# Reading a minibinder's interface with profilin

The target is profilin: MSWQAYVDSSLVGTGHIEKAAIISAAGDSEWATSAGFKLEPTEMKAIADILSDASGARDRAYSEGLYIAKQRYVMANADENTIYARHGRSGICIAKSQQAILVGLHNEGQIAGNASAAIGALVDYLKPLGY

The starting binder has 94 residues: SKAKMEKLGKEILAELKRLAKTTKDPKKKKGVKNAIIANIIGVRLHKAGLMPPRDLAASTARVMMKPLKKVLSKKEHDKIARMLSKLQKEAASQ

Computed backbone of the complex, before any changes:
Amino acid sequence: MSWQAYVDSSLVGTGHIEKAAIISAAGDSEWATSAGFKLEPTEMKAIADILSDASGARDRAYSEGLYIAKQRYVMANADENTIYARHGRSGICIAKSQQAILVGLHNEGQIAGNASAAIGALVDYLKPLGY
Amino acid sequence: SKAKMEKLGKEILAELKRLAKTTKDPKKKKGVKNAIIANIIGVRLHKAGLMPPRDLAASTARVMMKPLKKVLSKKEHDKIARMLSKLQKEAASQ
């Protein structure tokens, strides 16, 4: 199975997402990412901690922001399975499956709702496969 | 066959696009557009060989119908369901 093909074809290729990454649900391993979209280890862990709300991570994220590829995003919502954060008219859509976290960046010409729908749909495709 | 599955997928996409164009209800338009996104992802998963055809056809039916459940009329729902059933039958014949 090629996780890079999920990033390139199934997310970026939809036209609703500029760059994407897939990381482990624990936030400790990068499975695939778009060129120029490098998530730092601390950024991946922060995502996982926000989703699980470990040690006040959601409160910290709302206070300090979410950093993705060294860019700060302002938190808009988070729950156990999803995060949305924004920087101007661009934003970060995140969804968790059983084993993976999918991260998508949409630019100013893309629509947050469409990017979120693409990320969520791919999670839904992955669930029966156990990912 | 692969060609037949592609034809069925294109027919489903065309029907979804028609529904999105003809409705004036914002909730229905959003639900249909989300179903279109799910269909596009399904087509790309198929082209990349990322999922067995049987699993993909079943997943496409489930993922596409999720945003449509509360916005389609019975007639519209039944038409889409029939098209998805054909896709699943073709996938199972491989």
């Amino acid at each position: 199975m090629s996780w890079q093909a999920y990033v390139d074809s199934s997310l970026v290729g939809t036209g609703h997402i500029e760059k994407a990454a897939i990381i482990s649900a624990a936030g400790d391993s990068e499975w695939a990412t778009s060129a120029g979209f490098k998530l730092e280890p601390t950024e991946m862990k922060a995502i996982a901690d926000i989703l699980s709300d470990a040690s006040g991570a959601r409160d910290r994220a709302y206070s300090e922001g979410l950093y993705i590829a060294k860019q700060r995003y302002v938190m808009a919502n988070a729950d156990e399975n999803t995060i949305y954060a924004r920087h101007g008219r661009s934003g970060i859509c995140i969804a968790k499956s059983q084993q993976a976290i999918l991260v998508g960046l949409h630019n100013e010409g893309q629509i947050a709702g469409n990017a979120s729908a693409a990320i969520g749909a791919l999670v839904d495709y992955l669930k029966p496969l156990g990912y | 066959s692969k060609a037949k599955m592609e034809k069925l997928g294109k027919e489903i996409l065309a029907e979804l696009k028609r529904l999105a164009k003809t409705t004036k209800d914002p909730k229905k338009k959003k639900g249909v557009k989300n179903a279109i996104i799910a269909n596009i992802i399904g087509v790309r998963l198929h082209k990349a060989g990322l999922m067995p055809p049987r699993d993909l056809a079943a997943s496409t039916a489930r993922v596409m119908m999720k945003p449509l459940k509360k916005v389609l009329s019975k007639k519209e729902h039944d038409k889409i369901a029939r098209m998805l059933s054909k896709l699943q039958k073709e996938a199972a014949s491989q």

The site on profilin is mostly helical, bringing together an early stretch, including Y6, S10 and T14, and a late one, including N114, A118, D124 and Y125. The binder meets it with helix 2, helix 3 and the loop between them. Every structure and outcome here is computed, and none has been measured at the bench.

Replacements are always in the binder, and we compare each mutant with the reference, the best design so far.

## K33->N

A colleague thinks K33->N binds more poorly than the starting design. Do you agree?

Result: No, predicted binding is far stronger. On helix 2, lysine has no steady partner, whereas asparagine hydrogen-bonds to profilin's N114. The binder's R44 also moves a hydrogen bond from the target's G13 backbone to that of S9. This mutant becomes the reference.

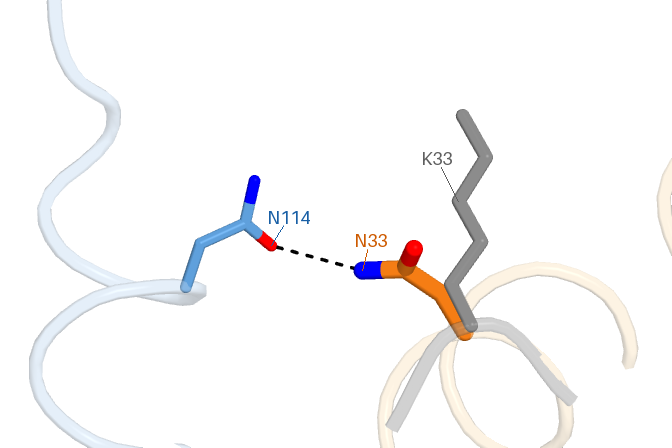
K33->N, with the old side chain gray, the new one orange and profilin's N114 blue. The close-ups each come from a single predicted structure, whose polar contacts are dashed; the discussion ignores those that don't recur across predictions.

## R44->S

Before we order R44->S, does it hurt binding?

Result: No, it is predicted to help, and we keep it. Arginine hydrogen-bonds to profilin's S9 and rests against G13. Serine bonds to S10 instead, while the binder's I40 settles against the target's T14. A short polar group may let helix 2 sit more comfortably.

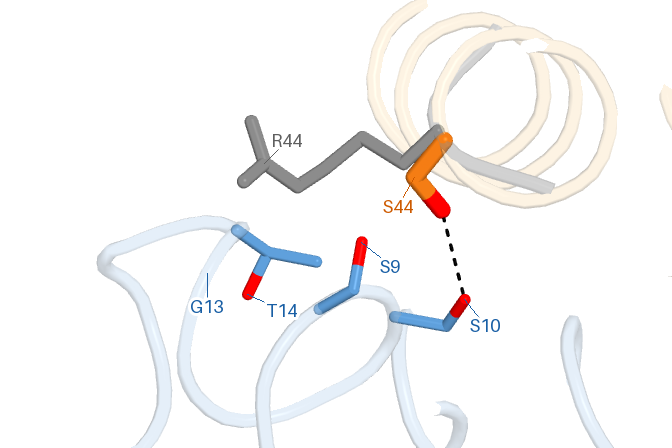
R44->S beside profilin's S9, S10, G13 and T14.

## D55->G/M64->V

Would you call D55->G/M64->V a stronger or weaker binder?

Result: Stronger, as modelled, and both helix 3 replacements join the reference. Position 55 gives up contact with profilin's L129, while position 64, previously unengaged, grazes Y125. The binder's G42 gains a backbone hydrogen bond to that tyrosine, and its I40 leaves the target's T14. We cannot credit either replacement alone.

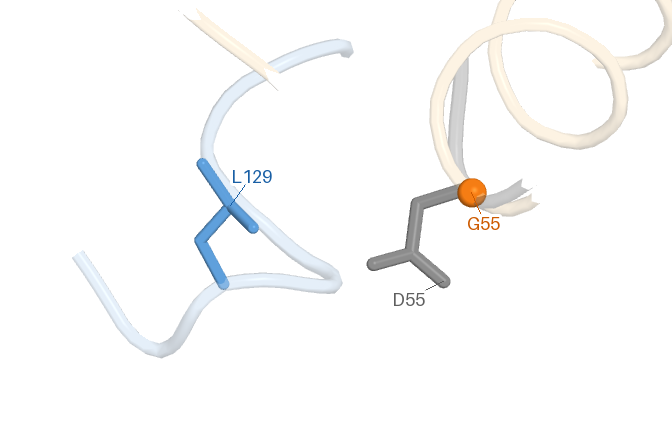
D55->G beside profilin's L129.

## I41->N

Does I41->N loosen the binder's hold?

Result: Yes, the predicted hold is greatly reduced. Isoleucine reaches from helix 2 to profilin's T14, A118 and Y125, bridging both stretches of the site. Asparagine yields no reliable pose, probably because its polar amide is a poor substitute for nonpolar packing.

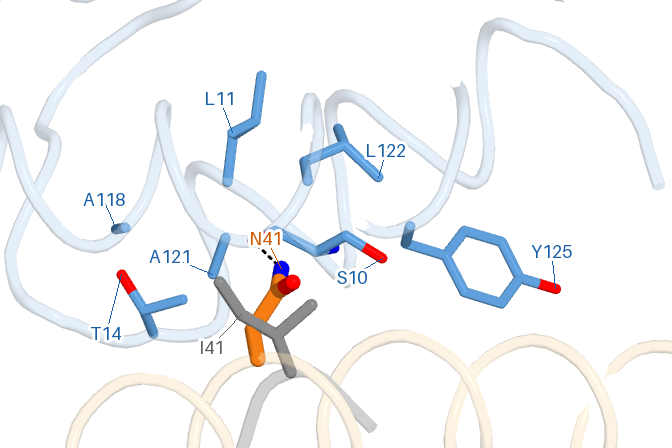
I41->N among profilin residues including T14, A118 and Y125.

## A38->F

Does A38->F outperform the reference?

Result: No, it is predicted to fall far short. The backbone of this helix 2 alanine hydrogen-bonds to profilin's Y125. Such a close approach likely leaves no room for a ring, though the mutant's placement is too uncertain to show a clash.

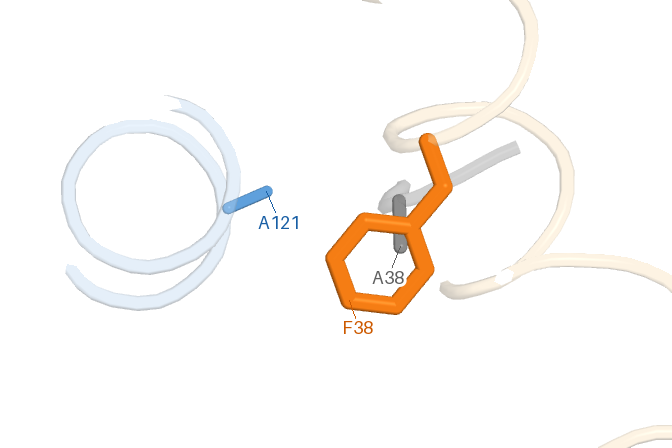
A38->F beside profilin's A121.

## G42->M

Your neighbour suspects G42->M binds more poorly. Is that so?

Result: Yes, far more poorly in the prediction. Glycine's backbone hydrogen bond to profilin's Y125 gives way to side-chain packing. The binder's A38 loses its bond to Y125, I41 its packing there, and L50 its bond to the target's Y6, although binder L45 gains contact with target S10. Added bulk seems to unseat helix 2.

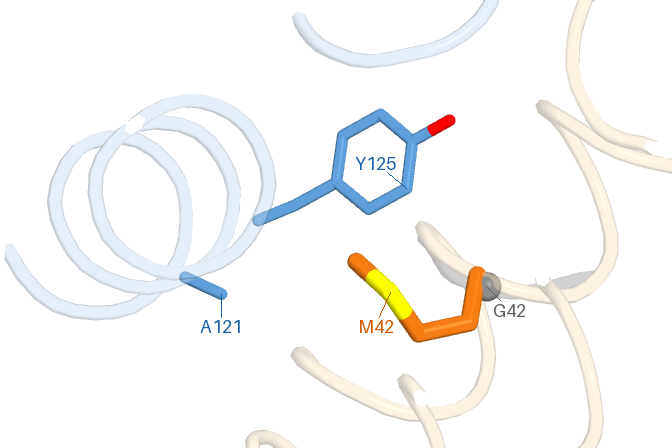
G42->M beside profilin's A121 and Y125.

## N33->S

Suppose N33->S goes on the order sheet. Does binding suffer?

Result: No, the computed effect is essentially neutral, and the reference keeps N33. Serine only brushes profilin's N114, where asparagine makes a hydrogen bond. That bond therefore looks dispensable, and the earlier gain may owe more to removing lysine.

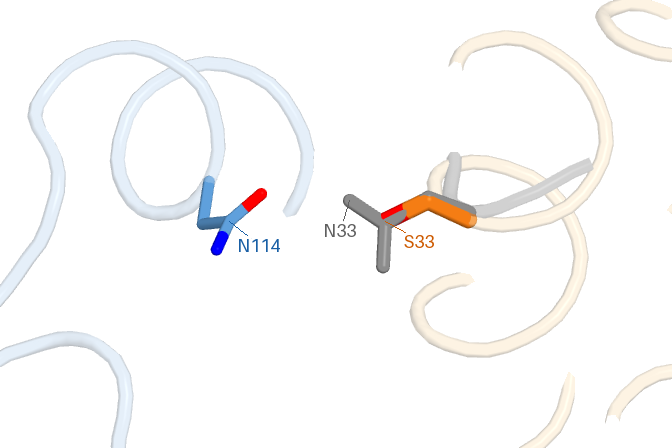
N33->S beside profilin's N114.

## I41->Y

If we make I41->Y, is the binder stronger or weaker?

Result: Much weaker, by prediction. No dependable pose emerges. Tyrosine's long, rigid side chain probably cannot fit where isoleucine nestles among profilin's T14, A118 and Y125.

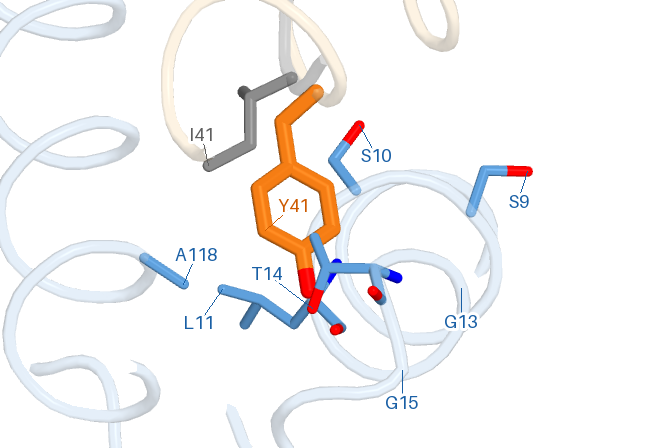
I41->Y overlaid on the reference pose, near profilin's S10, T14 and A118.

## N33->D/R62->M

Does N33->D/R62->M reduce the grip on profilin?

Result: Yes, the expected grip weakens sharply, and the binding position becomes uncertain. In the reference, N33 bonds to profilin's N114, while R62 on helix 3 bonds to the target's D124 backbone and leans on P128. Methionine cannot donate that bond, and aspartate adds negative charge; either or both could be responsible.

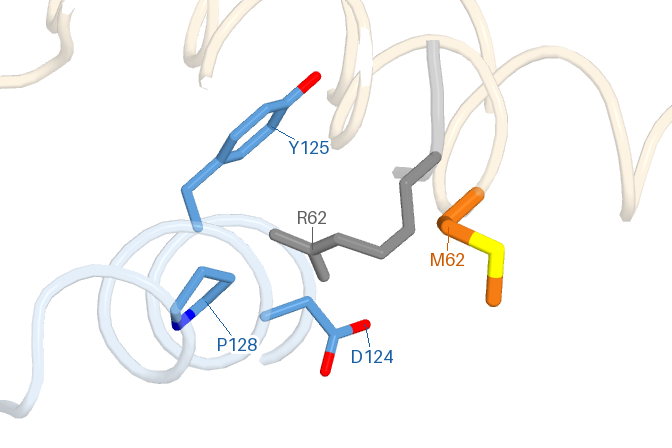
R62->M beside profilin's D124, Y125 and P128.

## G42->Y

Can G42->Y beat the reference?

Result: No, its modelled binding is far worse. Tyrosine touches profilin's A121 and hydrogen-bonds to its backbone, and the binder's L50 gains a backbone bond to target Y125. But binder positions 38, 41 and 42 lose their Y125 contacts, and N34 leaves the target's A117. The new contacts apparently cannot repay those losses.

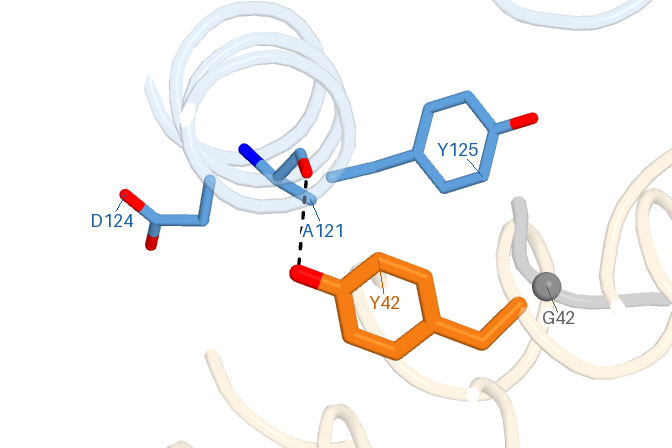
G42->Y beside profilin's A121, D124 and Y125.

## I41->W

Someone argues that I41->W weakens binding. What is your opinion?

Result: The prediction agrees, by a wide margin. Tryptophan is hydrophobic, yet the mutant finds no trustworthy placement. The space isoleucine fills between profilin's T14, A118 and Y125 seems to select for size and shape too.

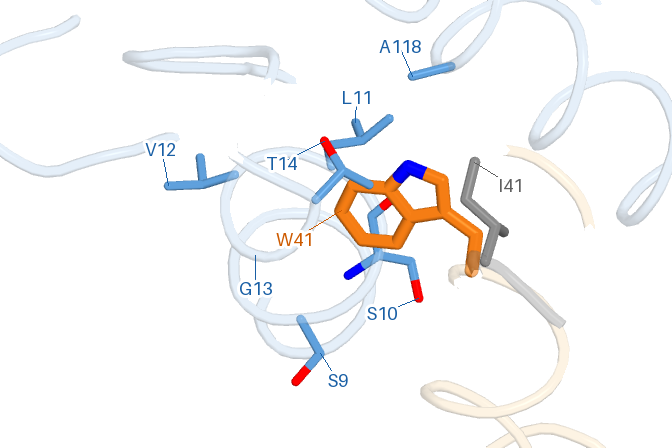
I41->W overlaid on the reference pose, near profilin's S10, T14 and A118.

## L45->N

Would ordering L45->N cost us any binding?

Result: Yes, predicted binding suffers badly, leaving the pose in doubt. This helix 2 leucine lies against profilin's Y6, L122 and Y125. An amide would presumably shed water there with little compensation from those aromatic and aliphatic surfaces.

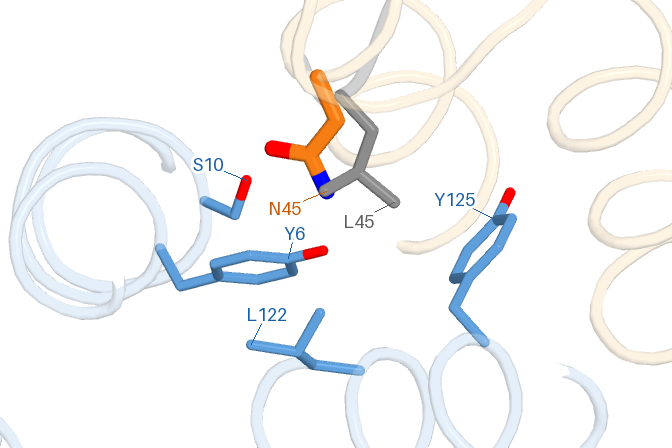
L45->N overlaid on the reference pose, with profilin's Y6, S10, L122 and Y125.

## L50->T

Does L50->T give a stronger binder or a weaker one?

Result: Weaker, as computed. From the loop, leucine covers profilin's A5 and Y6, and its backbone hydrogen-bonds to Y6. Threonine merely skims the target's M1 and Y6. Shorter reach, added polarity or both could explain the loss.

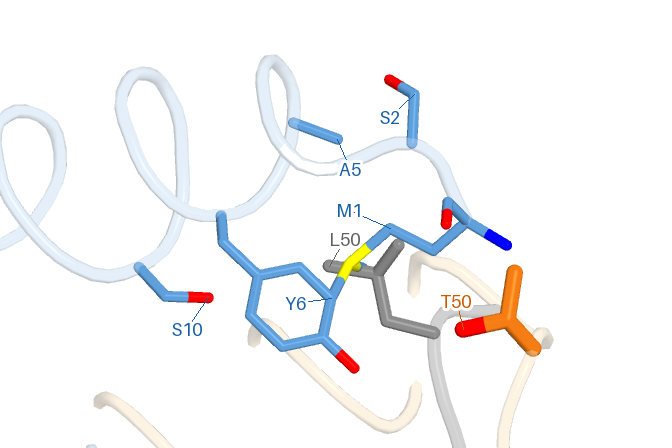
L50->T near profilin's M1, A5 and Y6.

## L45->K/V63->N

Is the hold any looser with L45->K/V63->N?

Result: Yes, it is predicted to be much looser, with no convincing pose. Lysine brings charge to leucine's place against profilin's Y6, L122 and Y125. On helix 3, asparagine brings polarity where valine meets the target's A121, D124 and Y125. Both plausibly hurt, but we cannot separate them.

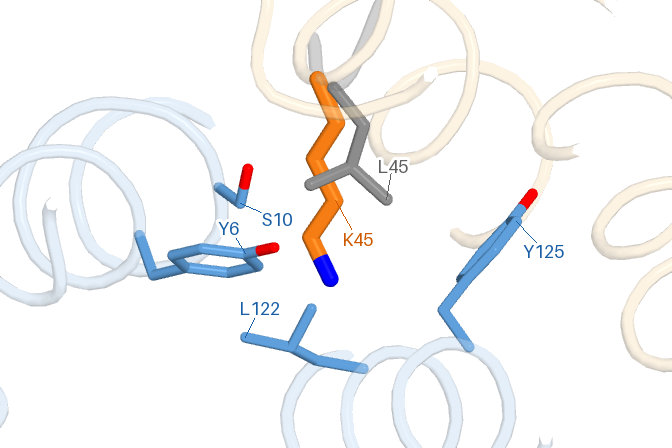
L45->K overlaid on the reference pose, with profilin's Y6, S10, L122 and Y125.

## I41->M/V63->D

Does I41->M/V63->D bind better than the reference?

Result: No, it is expected to bind far worse, and its contacts cannot be assigned reliably. Methionine may fit less well than isoleucine against profilin's T14, A118 and Y125, while aspartate may repel the target's D124, which valine touches. Neither effect is isolated.

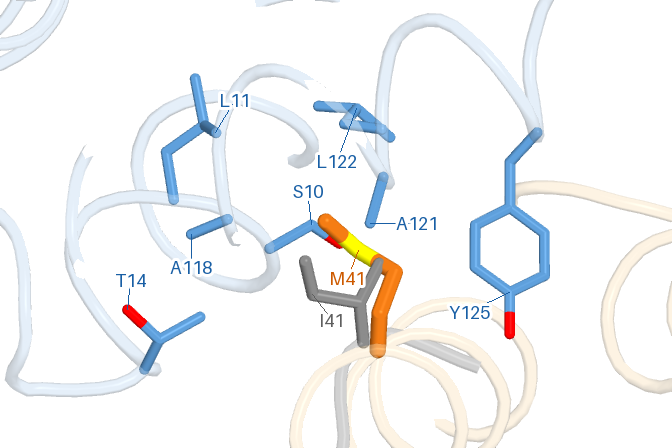
I41->M overlaid on the reference pose, near profilin's T14, A118 and Y125.

## L50->V

A colleague expects poorer binding from L50->V. Do you?

Result: Predicted binding is comparable, and the reference keeps L50. Valine loses leucine's contact with profilin's A5 and the backbone bond, but still rests on Y6, now joined by the binder's M51. Since valine and threonine are similar in size, nonpolar character seems to matter more here than length.

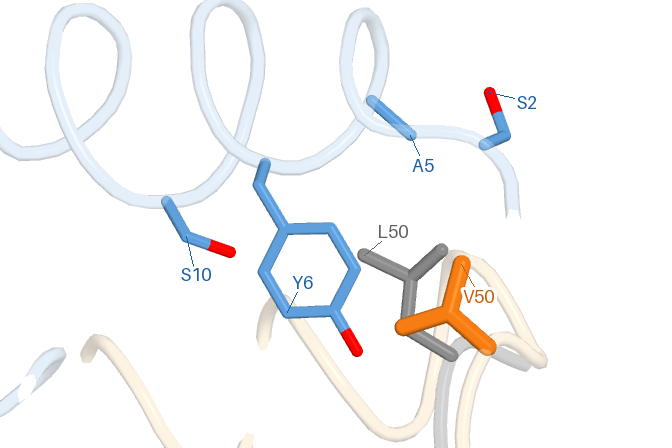
L50->V near profilin's S2, A5, Y6 and S10.

## G42->W/L50->K

Before committing to G42->W/L50->K, should we expect any harm?

Result: Yes, computed binding drops steeply, and no clear pose emerges. Tryptophan adds bulk where glycine's backbone bonds to profilin's Y125, and lysine adds charge where leucine meets A5 and Y6. The other position 42 mutants suggest tryptophan could suffice, but lysine's share is unknown.

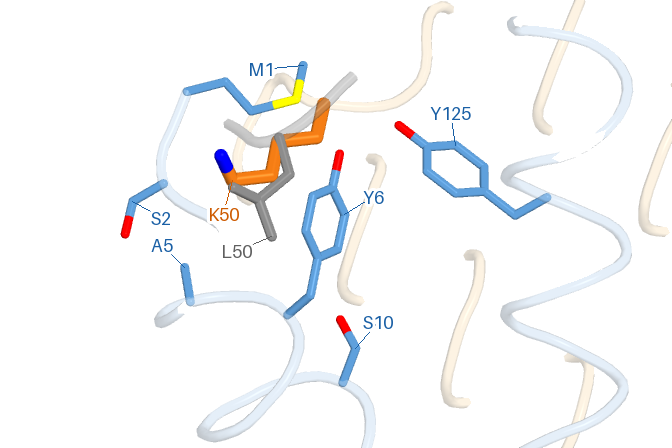
L50->K near profilin's A5, Y6 and Y125.

## V63->A

With V63->A, would you say stronger or weaker?

Result: Weaker, according to the prediction. Alanine retains valine's contact with profilin's Y125 but no longer reaches A121 or D124. The binder's T60 gains packing against that tyrosine, while its R62 slips off the target's P128. A lone methyl group probably underfills the space.

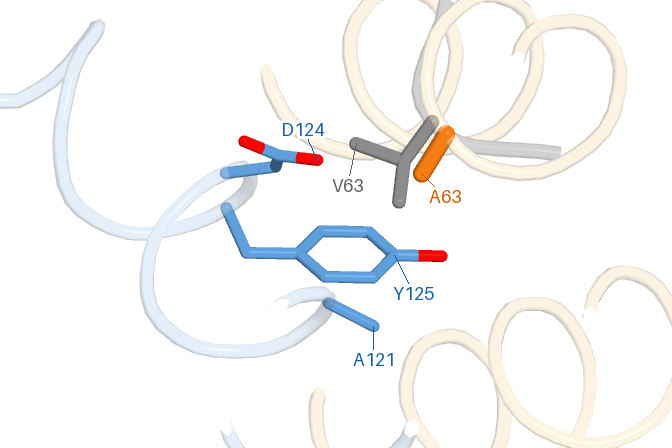
V63->A beside profilin's A121, D124 and Y125.

## What profilin asks of a binder

The best design overall carries K33->N/R44->S/D55->G/M64->V. It is predicted to bind far better than the start, with a confidently modelled interface.

Its sequence is: SKAKMEKLGKEILAELKRLAKTTKDPKKKKGVNNAIIANIIGVSLHKAGLMPPRGLAASTARVVMKPLKKVLSKKEHDKIARMLSKLQKEAASQ

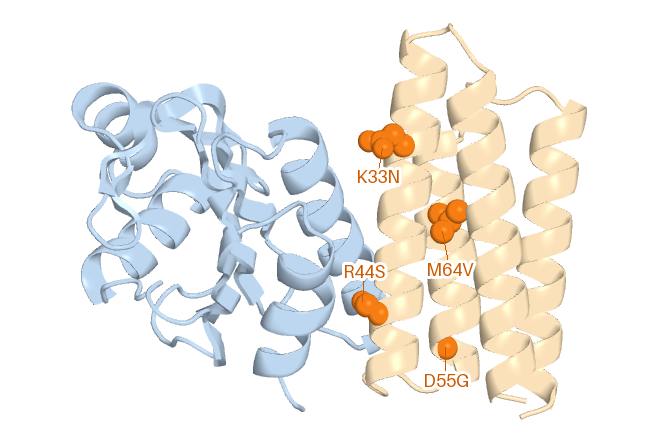
The whole final complex, with profilin pale blue, the binder pale orange and side chains that differ from the start as orange spheres.

The predictions favor a closely fitted nonpolar core around profilin's Y125. On the binder, that means isoleucine at 41, leucine at 45 and valine at 63, with tiny residues at 38 and 42, whose backbones hydrogen-bond to the tyrosine. In the loop, leucine or valine at 50 suits the target's Y6.

Around this core, they favor short polar binder residues: asparagine or serine at 33, and serine at 44. The binder's R62 and K66 engage profilin's D124 through a hydrogen bond and a salt bridge, though neither is tested alone, and its G55 and V64 are supported only as a pair.

For predicted binding, avoid bulk at binder positions 38 and 42, aromatic rings at 41, polar side chains at 41, 45 and 50, lysine at 33, and trimming 63 to alanine.